Designing a nanobody against Stage 0 sporulation protein A

How does a binder grip a surface that is both oily and charged? This site on the Stage 0 sporulation protein A homolog from Bacillota combines a short, largely nonpolar strand with helices bearing leucine, aromatic rings, glutamates and lysines. Covering nonpolar groups generally pays, but stripping water from a charge is costly unless a polar partner takes its place.

Target sequence: MAGEQLDVLIVDDQAGVRFLLEIVVKEAGHRVHTAQNGLEAIEFAQSKRPDLIFMDVRMPLIGGLEALGEIKATNSMVQIIIMTAYGSEKTVSEAMKKGAYCCIAKPFDVNEIKELLDKFVYWRSHLAETAAGGY

Starting nanobody: EVQLVESGGGVVQPGGSLRLSCAASGFLLNNYSMSWVRQAPGKGPEWVSSIFKSGTILLYADSVKGRFTISRDNSKNTLYLQMNSLRPEDTALYYCAKEDSKHKAPIDYSSQGTLVTVSS

Computed backbone of the complex, before any changes:
Amino acid sequence: MAGEQLDVLIVDDQAGVRFLLEIVVKEAGHRVHTAQNGLEAIEFAQSKRPDLIFMDVRMPLIGGLEALGEIKATNSMVQIIIMTAYGSEKTVSEAMKKGAYCCIAKPFDVNEIKELLDKFVYWRSHLAETAAGGY
Amino acid sequence: EVQLVESGGGVVQPGGSLRLSCAASGFLLNNYSMSWVRQAPGKGPEWVSSIFKSGTILLYADSVKGRFTISRDNSKNTLYLQMNSLRPEDTALYYCAKEDSKHKAPIDYSSQGTLVTVSS
């Protein structure tokens, strides 16, 4: 089975982070989209329904935790990875309670992002089969 | 040589908490991604949580998000799973596993595990 191709949205106000993640996601074989703040992320998720969002916590206008809550409320199937420089237990706990897929501390390891994408594809296939699993 | 020993299981009421430990010897935990896996009676193995090599990525199955927390203490070479708001469906044998860096993630049982029973 050729790997399932995802639509991935990258949300970070820092252009360098967006560019790096864009390269990593494309090299993993997925389609990539970018946004610079939480408002753009909410608008994109409403119109395009990406499979996976990487989203920074601190951004101007609407931050990542607020955007996470809004997107999950309207698109429960979209999975959101929160990226944070803080790594605080409080920030992680809030993100997970709001339905984040996981949290990533910045700075991150490119090879671990690739591993994460592979696991996401694998588990999505397994979980879909298992969740349907009354059959 | 390589050894993983789980502990901290037991019988608790629904809504209760347990903290599982996985003591590693023969290798350093922070050189590998590590996972918690559980197997409920009559079911196949179910992945629960992972912590990546660097410690910067923590993953959870949907069934445990917001209730379970994976962590490790590198100075004690020990992996933990804090389990809160436990439910009867969390009843299972829990064990930890060292990841082999495969794209496909078959579960590799390298230890005996610790039994968690959630019942009223």

Every structure and outcome here comes from prediction, and none has been measured. Residues are numbered sequentially along each chain, not by an antibody scheme. All swaps are in the nanobody, whose binding loops are called CDRs, and each design is built from and compared with the current lead, the best design so far.

1. Q: What does F52→A do in CDR2? A: It is predicted to diminish binding sharply. The binder's F52 rests against target E112, E115, L116 and K119, along one helix. Alanine leaves only a methyl group in place of the ring, and no reliable bound arrangement emerges. The ring probably supplies essential cover for the leucine and the nonpolar stems of its charged neighbors. F52 stays.

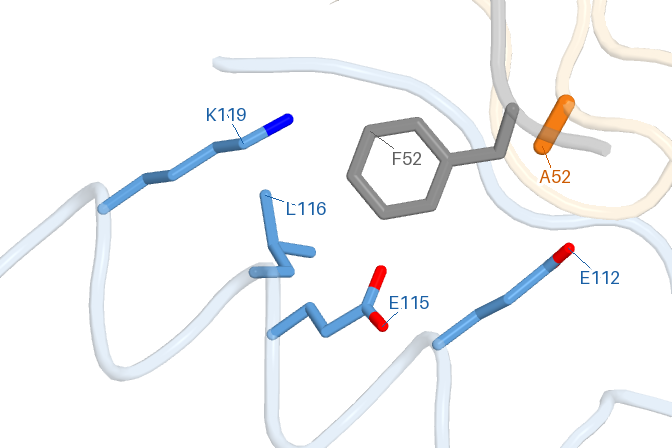
F52→A beside target E112, E115, L116 and K119, with the old side chain gray, the new one orange and target residues blue. Throughout, dashed lines are the polar contacts of just the one model drawn; the text counts only contacts that most of the models share.

2. Q: How does S54→Y fare in the same loop? A: It underperforms badly in silico and is dropped. The binder's S54 hydrogen bonds to target E112 through both backbone and side chain, whereas the tyrosine version cannot be placed with confidence. Tyrosine also has a hydroxyl, but likely holds it too far out to do the same job.

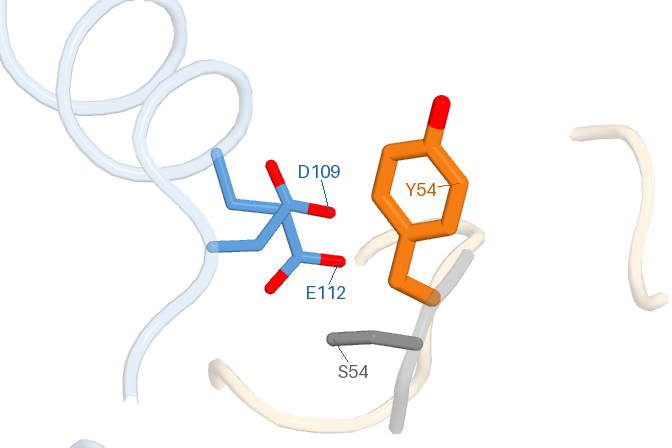
S54→Y with target D109 and E112.

3. Q: What about T56→E, also in CDR2? A: The calculation is essentially indifferent, so the current lead stands. The binder's T56 touches target A105, pairs with its backbone and hydrogen bonds to E112. Glutamate only grazes target C103 and A105. As the nanobody shifts, its I57 loses target L116 while its K104 gains a salt bridge to target D118, which may offset the losses.

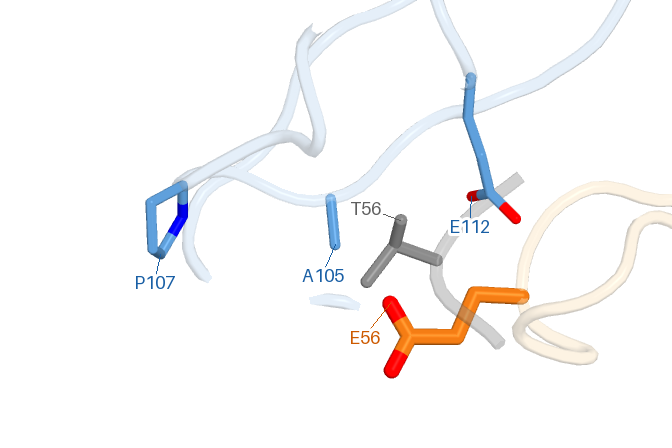
T56→E with target A105, P107 and E112.

4. Q: What happens with A105→G in CDR3? A: This design outperforms the start in silico and becomes the current lead. The binder's alanine leaned on target Y122, while glycine has no lasting contact. The nanobody repositions, bringing its W47 against target G134 and taking its F52 off target E115. Glycine's flexibility may let the loop settle more comfortably, though the contacts alone do not explain the gain.

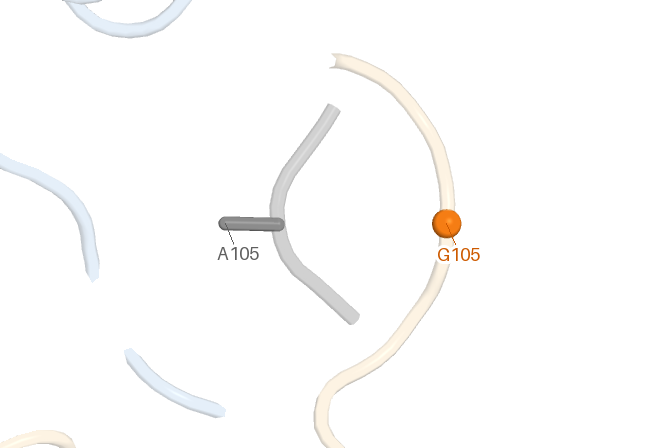
A105→G, with the old binder laid onto the new pose and no target residue close enough to draw.

5. Q: How do N31→D in CDR1 and F52→M, G55→S and T56→S in CDR2 work together? A: The calculation strongly disfavors them, finding no convincing complex. Binder N31 and G55 had no stable contacts, but F52 covered target E112, L116 and K119, and T56 paired with target A105. Trading a flat ring for flexible methionine is a plausible cause, though no swap is isolated. None is kept.

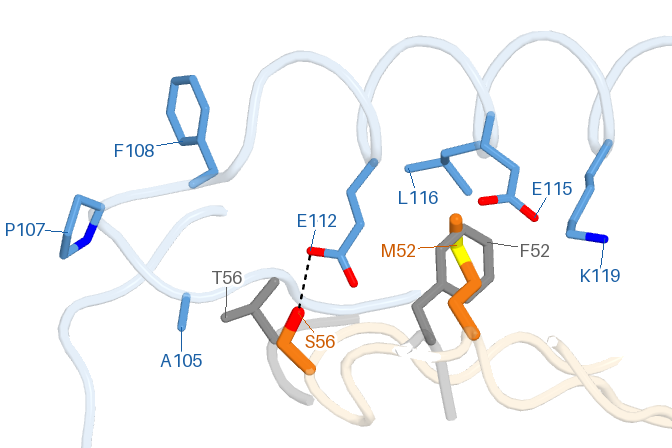
F52→M and T56→S near target A105, E112, L116 and K119.

6. Q: What follows from S35→L, T56→Y, I57→R and Y109→L? A: The set is predicted to diminish binding greatly and is discarded. Binder S35, just past CDR1, and Y109, at the end of CDR3, made no steady contact. T56 held target A105, and I57 nestled against target I104, E112 and L116. The variant has no dependable placement, perhaps because arginine brings a charge into that partly oily niche.

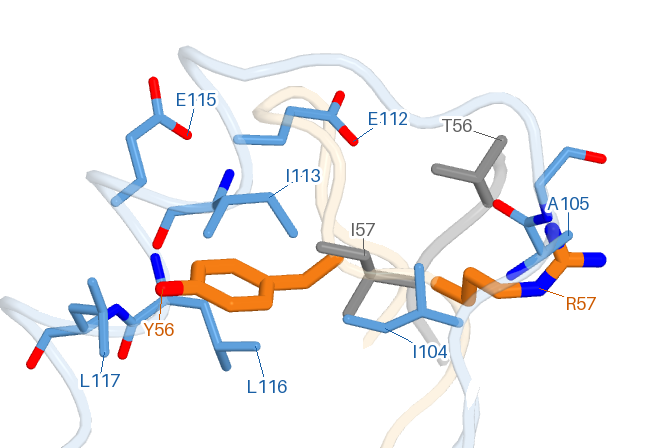
T56→Y and I57→R laid onto the earlier design's pose, near target I104, A105, E112 and L116.

7. Q: And K53→F, S54→K, T56→L and Y109→M? A: This design falls far behind the current lead in silico. Binder K53 and S54 both hydrogen bonded to target E112, and T56 to the backbone of target A105, while Y109 had no regular partner. No trustworthy pose remains. Disturbing the CDR2 turn around that glutamate could account for this, although the blame cannot be divided among the swaps.

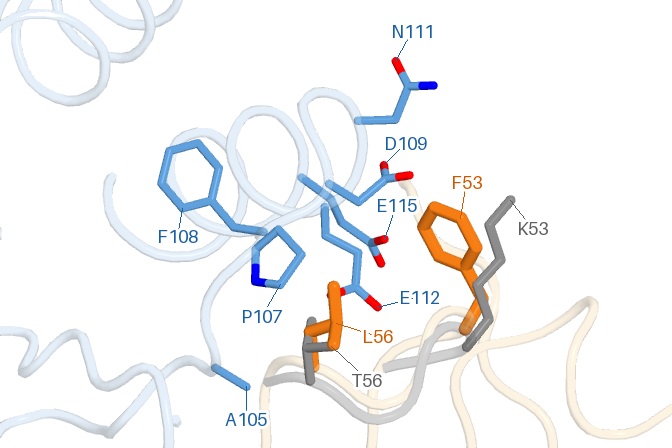
T56→L and K53→F near target A105, P107, E112 and E115.

8. Q: What is the effect of T56→V, L58→Y and L59→F along the CDR2 strand, plus K104→Y in CDR3? A: The design underperforms in silico and is set aside. Valine keeps the backbone bond to target A105 and adds contact with F108. Binder L58 only brushed target C102 and C103, whereas tyrosine meets V92 and pairs with the C103 backbone. Binder F59 adds target Y101 to leucine's contacts, and binder position 104 moves from target Y122 to K119. Elsewhere, binder K65 loses its hydrogen bond to target Y101, and binder E99 its packing against target Y135. With gains offsetting losses, the contacts do not clearly explain the decline.

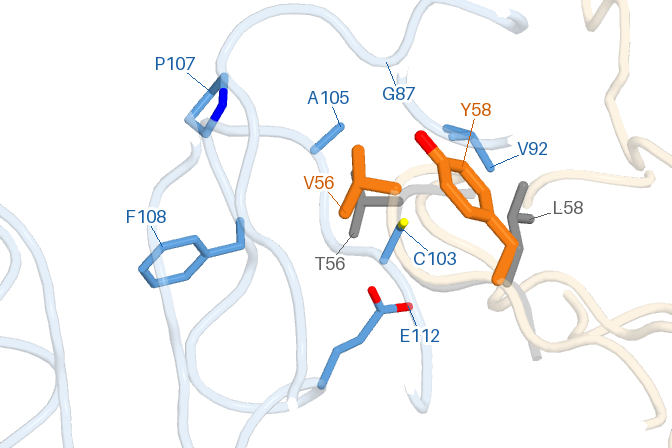
T56→V and L58→Y near target V92, C103, A105 and F108.

9. Q: What does S54→K do alone? A: It is heavily disfavored by the calculation, so serine stays. The binder's hydrogen bonds to target E112 give way to a complex too uncertain to read. Lysine might seem a natural partner for glutamate, but this result and the tyrosine swap together suggest that small size and a closely held hydroxyl matter more than charge.

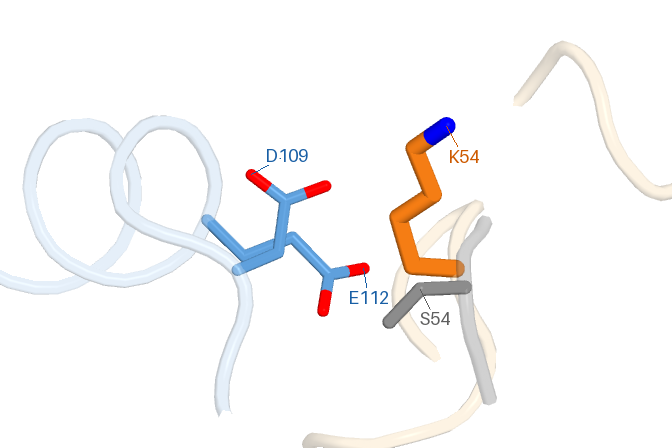
S54→K with target D109 and E112.

10. Q: How does the combination S50→L, S54→R, L58→M and I107→P fare? A: Predicted binding drops steeply, and the current lead is unchanged. Binder S50, just before CDR2, hydrogen bonded to target Y135, and S54 to target E112, while binder L58 and I107 made only glancing contact. The variant finds no credible fit. Another large residue at 54 may be enough to explain that, though the other swaps could contribute.

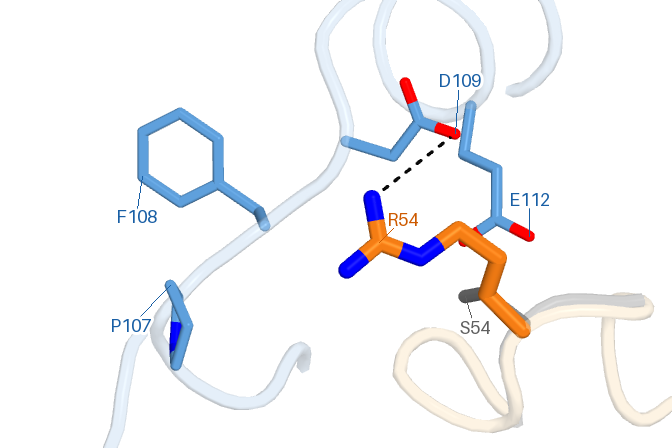
S54→R with target P107, F108, D109 and E112.

11. Q: What about S50→R, L58→I, L59→Y and E99→T? A: They underperform by a wide margin in silico and are dropped. Binder E99, in CDR3, formed a salt bridge with target K119 and, like S50, hydrogen bonded to target Y135. Binder L59 lay against target C102, L116 and Y135, with L58 skimming the strand. No clear binding mode survives, possibly because arginine crowds Y135 while threonine forfeits the charge pair.

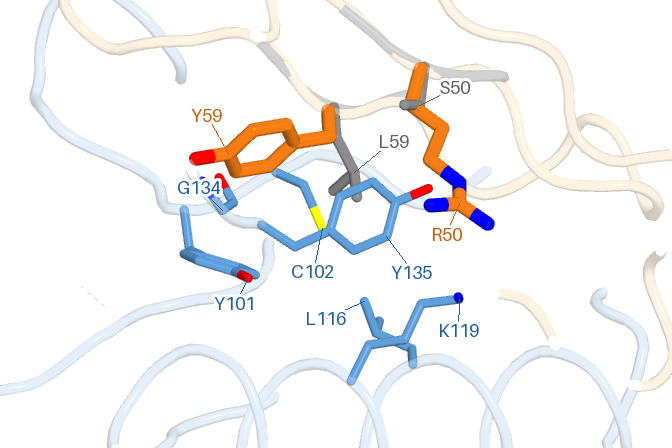
L59→Y and S50→R laid onto the earlier design's pose, near target Y101, C102, L116 and Y135.

12. Q: What comes of L29→F, F52→Y, T56→R and K104→Y, spread across the CDRs? A: They are predicted to boost binding, and all enter the current lead. Binder Y52 keeps a ring over target E112 and L116, exchanging K119 for E115. R56 retains the backbone pairing with target A105, lies along P107 and hydrogen bonds to the backbones of K106 and P107, a role suited to arginine's long, donor-rich side chain. Binder Y104 spans target K119 and Y122, where lysine met only Y122. Binder F29, like the leucine before it, has no steady contact. The broader coverage probably helps, but no single swap can claim the credit.

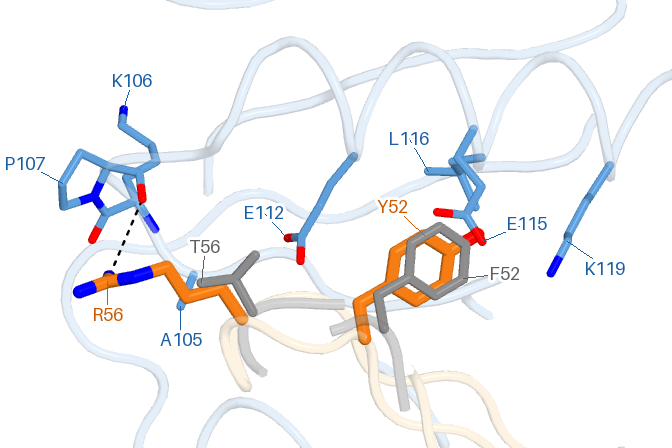
T56→R and F52→Y near target A105, K106, P107, E112, E115 and L116.

13. Q: What does I107→Y do in CDR3? A: Predicted binding is about level, and the current lead keeps isoleucine. Neither side chain holds a lasting contact with the target, which probably explains why the extra bulk makes so little difference.

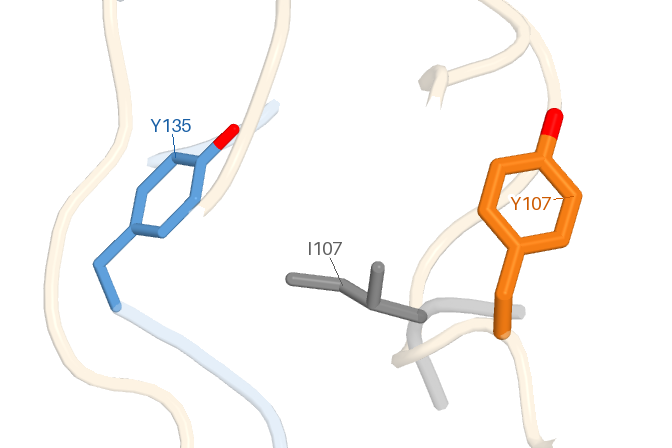
I107→Y with target Y135.

14. Q: How do Y52→K, R56→Q, Y104→Q and I107→T perform? A: The calculation ranks them far below the current lead and cannot settle on a pose. The swaps remove the binder's rings from target L116, K119 and Y122, along with the arginine that reached target K106 and P107. Binder I107 had no steady contact to lose. Flexible polar chains seem poor substitutes for aromatic packing, though their separate effects are unknown.

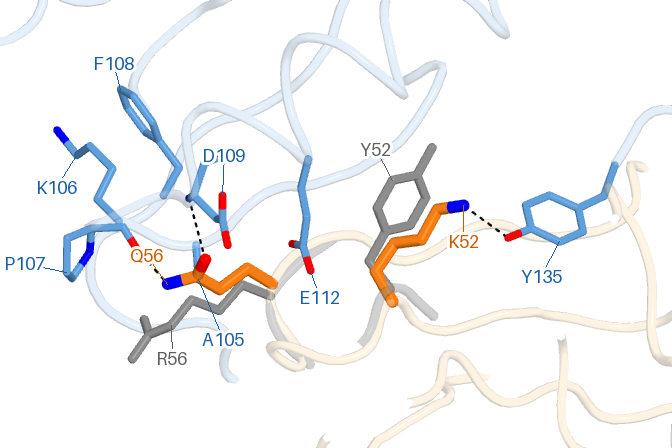
R56→Q and Y52→K near target A105, K106, P107 and E112.

15. Q: What results from S33→N, K53→G, P106→A and I107→Y? A: The calculation favors this design, which becomes the current lead. In CDR1, binder S33 scarcely reached target E115, while the longer asparagine hydrogen bonds to it. Binder G53 preserves the bond to target E112, which needs only backbone. The two CDR3 positions stay out of steady contact. Binder Y104 gains target D118, although binder E99 now sits near the like charge of target E115. The new hydrogen bond may contribute, but it is not tested alone.

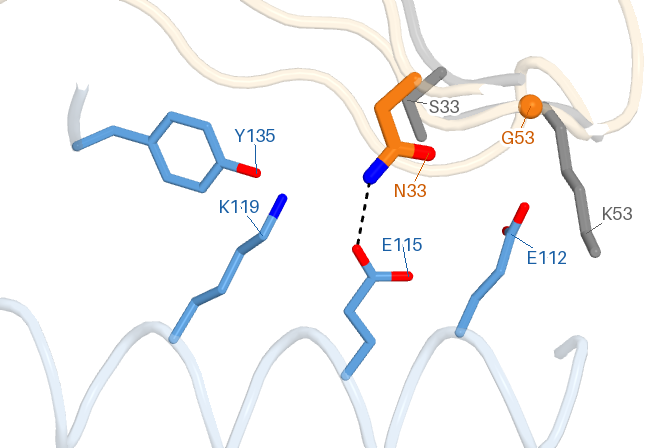
S33→N and K53→G with target E112, E115, K119 and Y135.

16. Q: What does I57→T do in CDR2? A: It is predicted to diminish binding, so isoleucine stays. The binder's I57 fits against target I104, E112 and L116. Threonine keeps I104 and forms a hydrogen bond to E112, but loses L116. A nonpolar bridge between the target's strand and helix appears to be worth more here than an added polar bond.

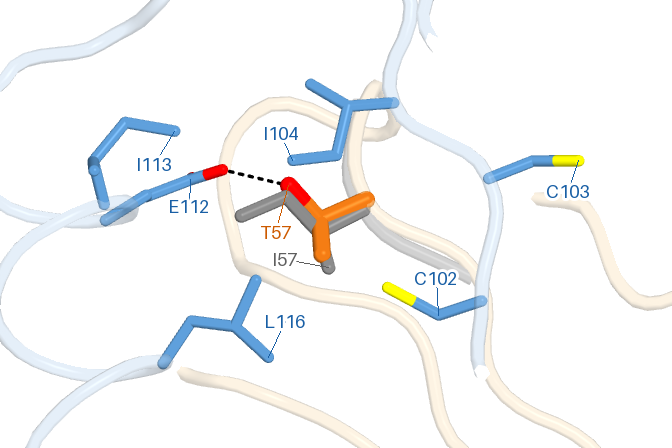
I57→T near target I104, E112 and L116.

The best design overall is design 15, which far outperforms the start in silico and has a confidently predicted interface. It carries L29→F, S33→N, F52→Y, K53→G, T56→R, K104→Y, A105→G, P106→A and I107→Y.

Final nanobody: EVQLVESGGGVVQPGGSLRLSCAASGFLFNNYNMSWVRQAPGKGPEWVSSIYGSGRILLYADSVKGRFTISRDNSKNTLYLQMNSLRPEDTALYYCAKEDSKHYGAYDYSSQGTLVTVSS

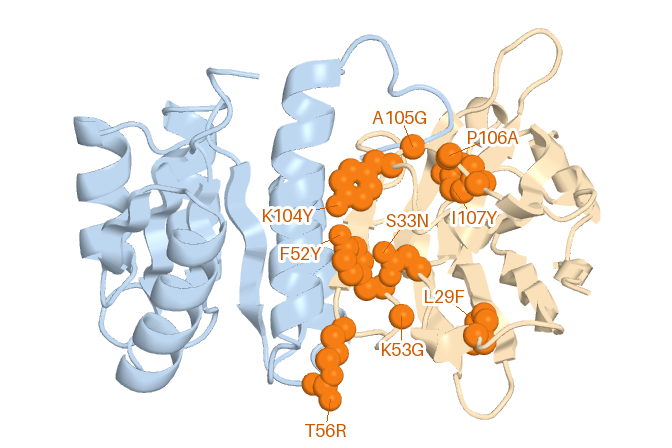
The whole final complex, with the target pale blue, the binder pale orange and side chains that differ from the start as orange spheres.

What does this target want from a binder? The predictions favor an interface centered on CDR2: an aromatic ring at 52 over target L116, a small serine at 54 bonded to target E112, and a nonpolar isoleucine at 57 between target I104 and L116. Backbone hydrogen bonds tie binder 53, 56 and 58 to target E112, A105 and C103, respectively.

Around that core, the favored design has arginine at 56 reaching target P107, asparagine at 33 meeting target E115, and tyrosine at 104 against target D118, K119 and Y122, though each arrived with other swaps. Glycine at binder 105 is favored on its own. Binder L59 keeps its nonpolar contact with target Y101 and C102, and binder E99 its salt bridge to target K119.

The predictions argue against removing the ring at 52, putting a large side chain at 54 even when its charge looks complementary, and making 57 polar. They also caution against choosing swaps merely for new contacts, since a design can gain a hydrogen bond and still lose predicted binding.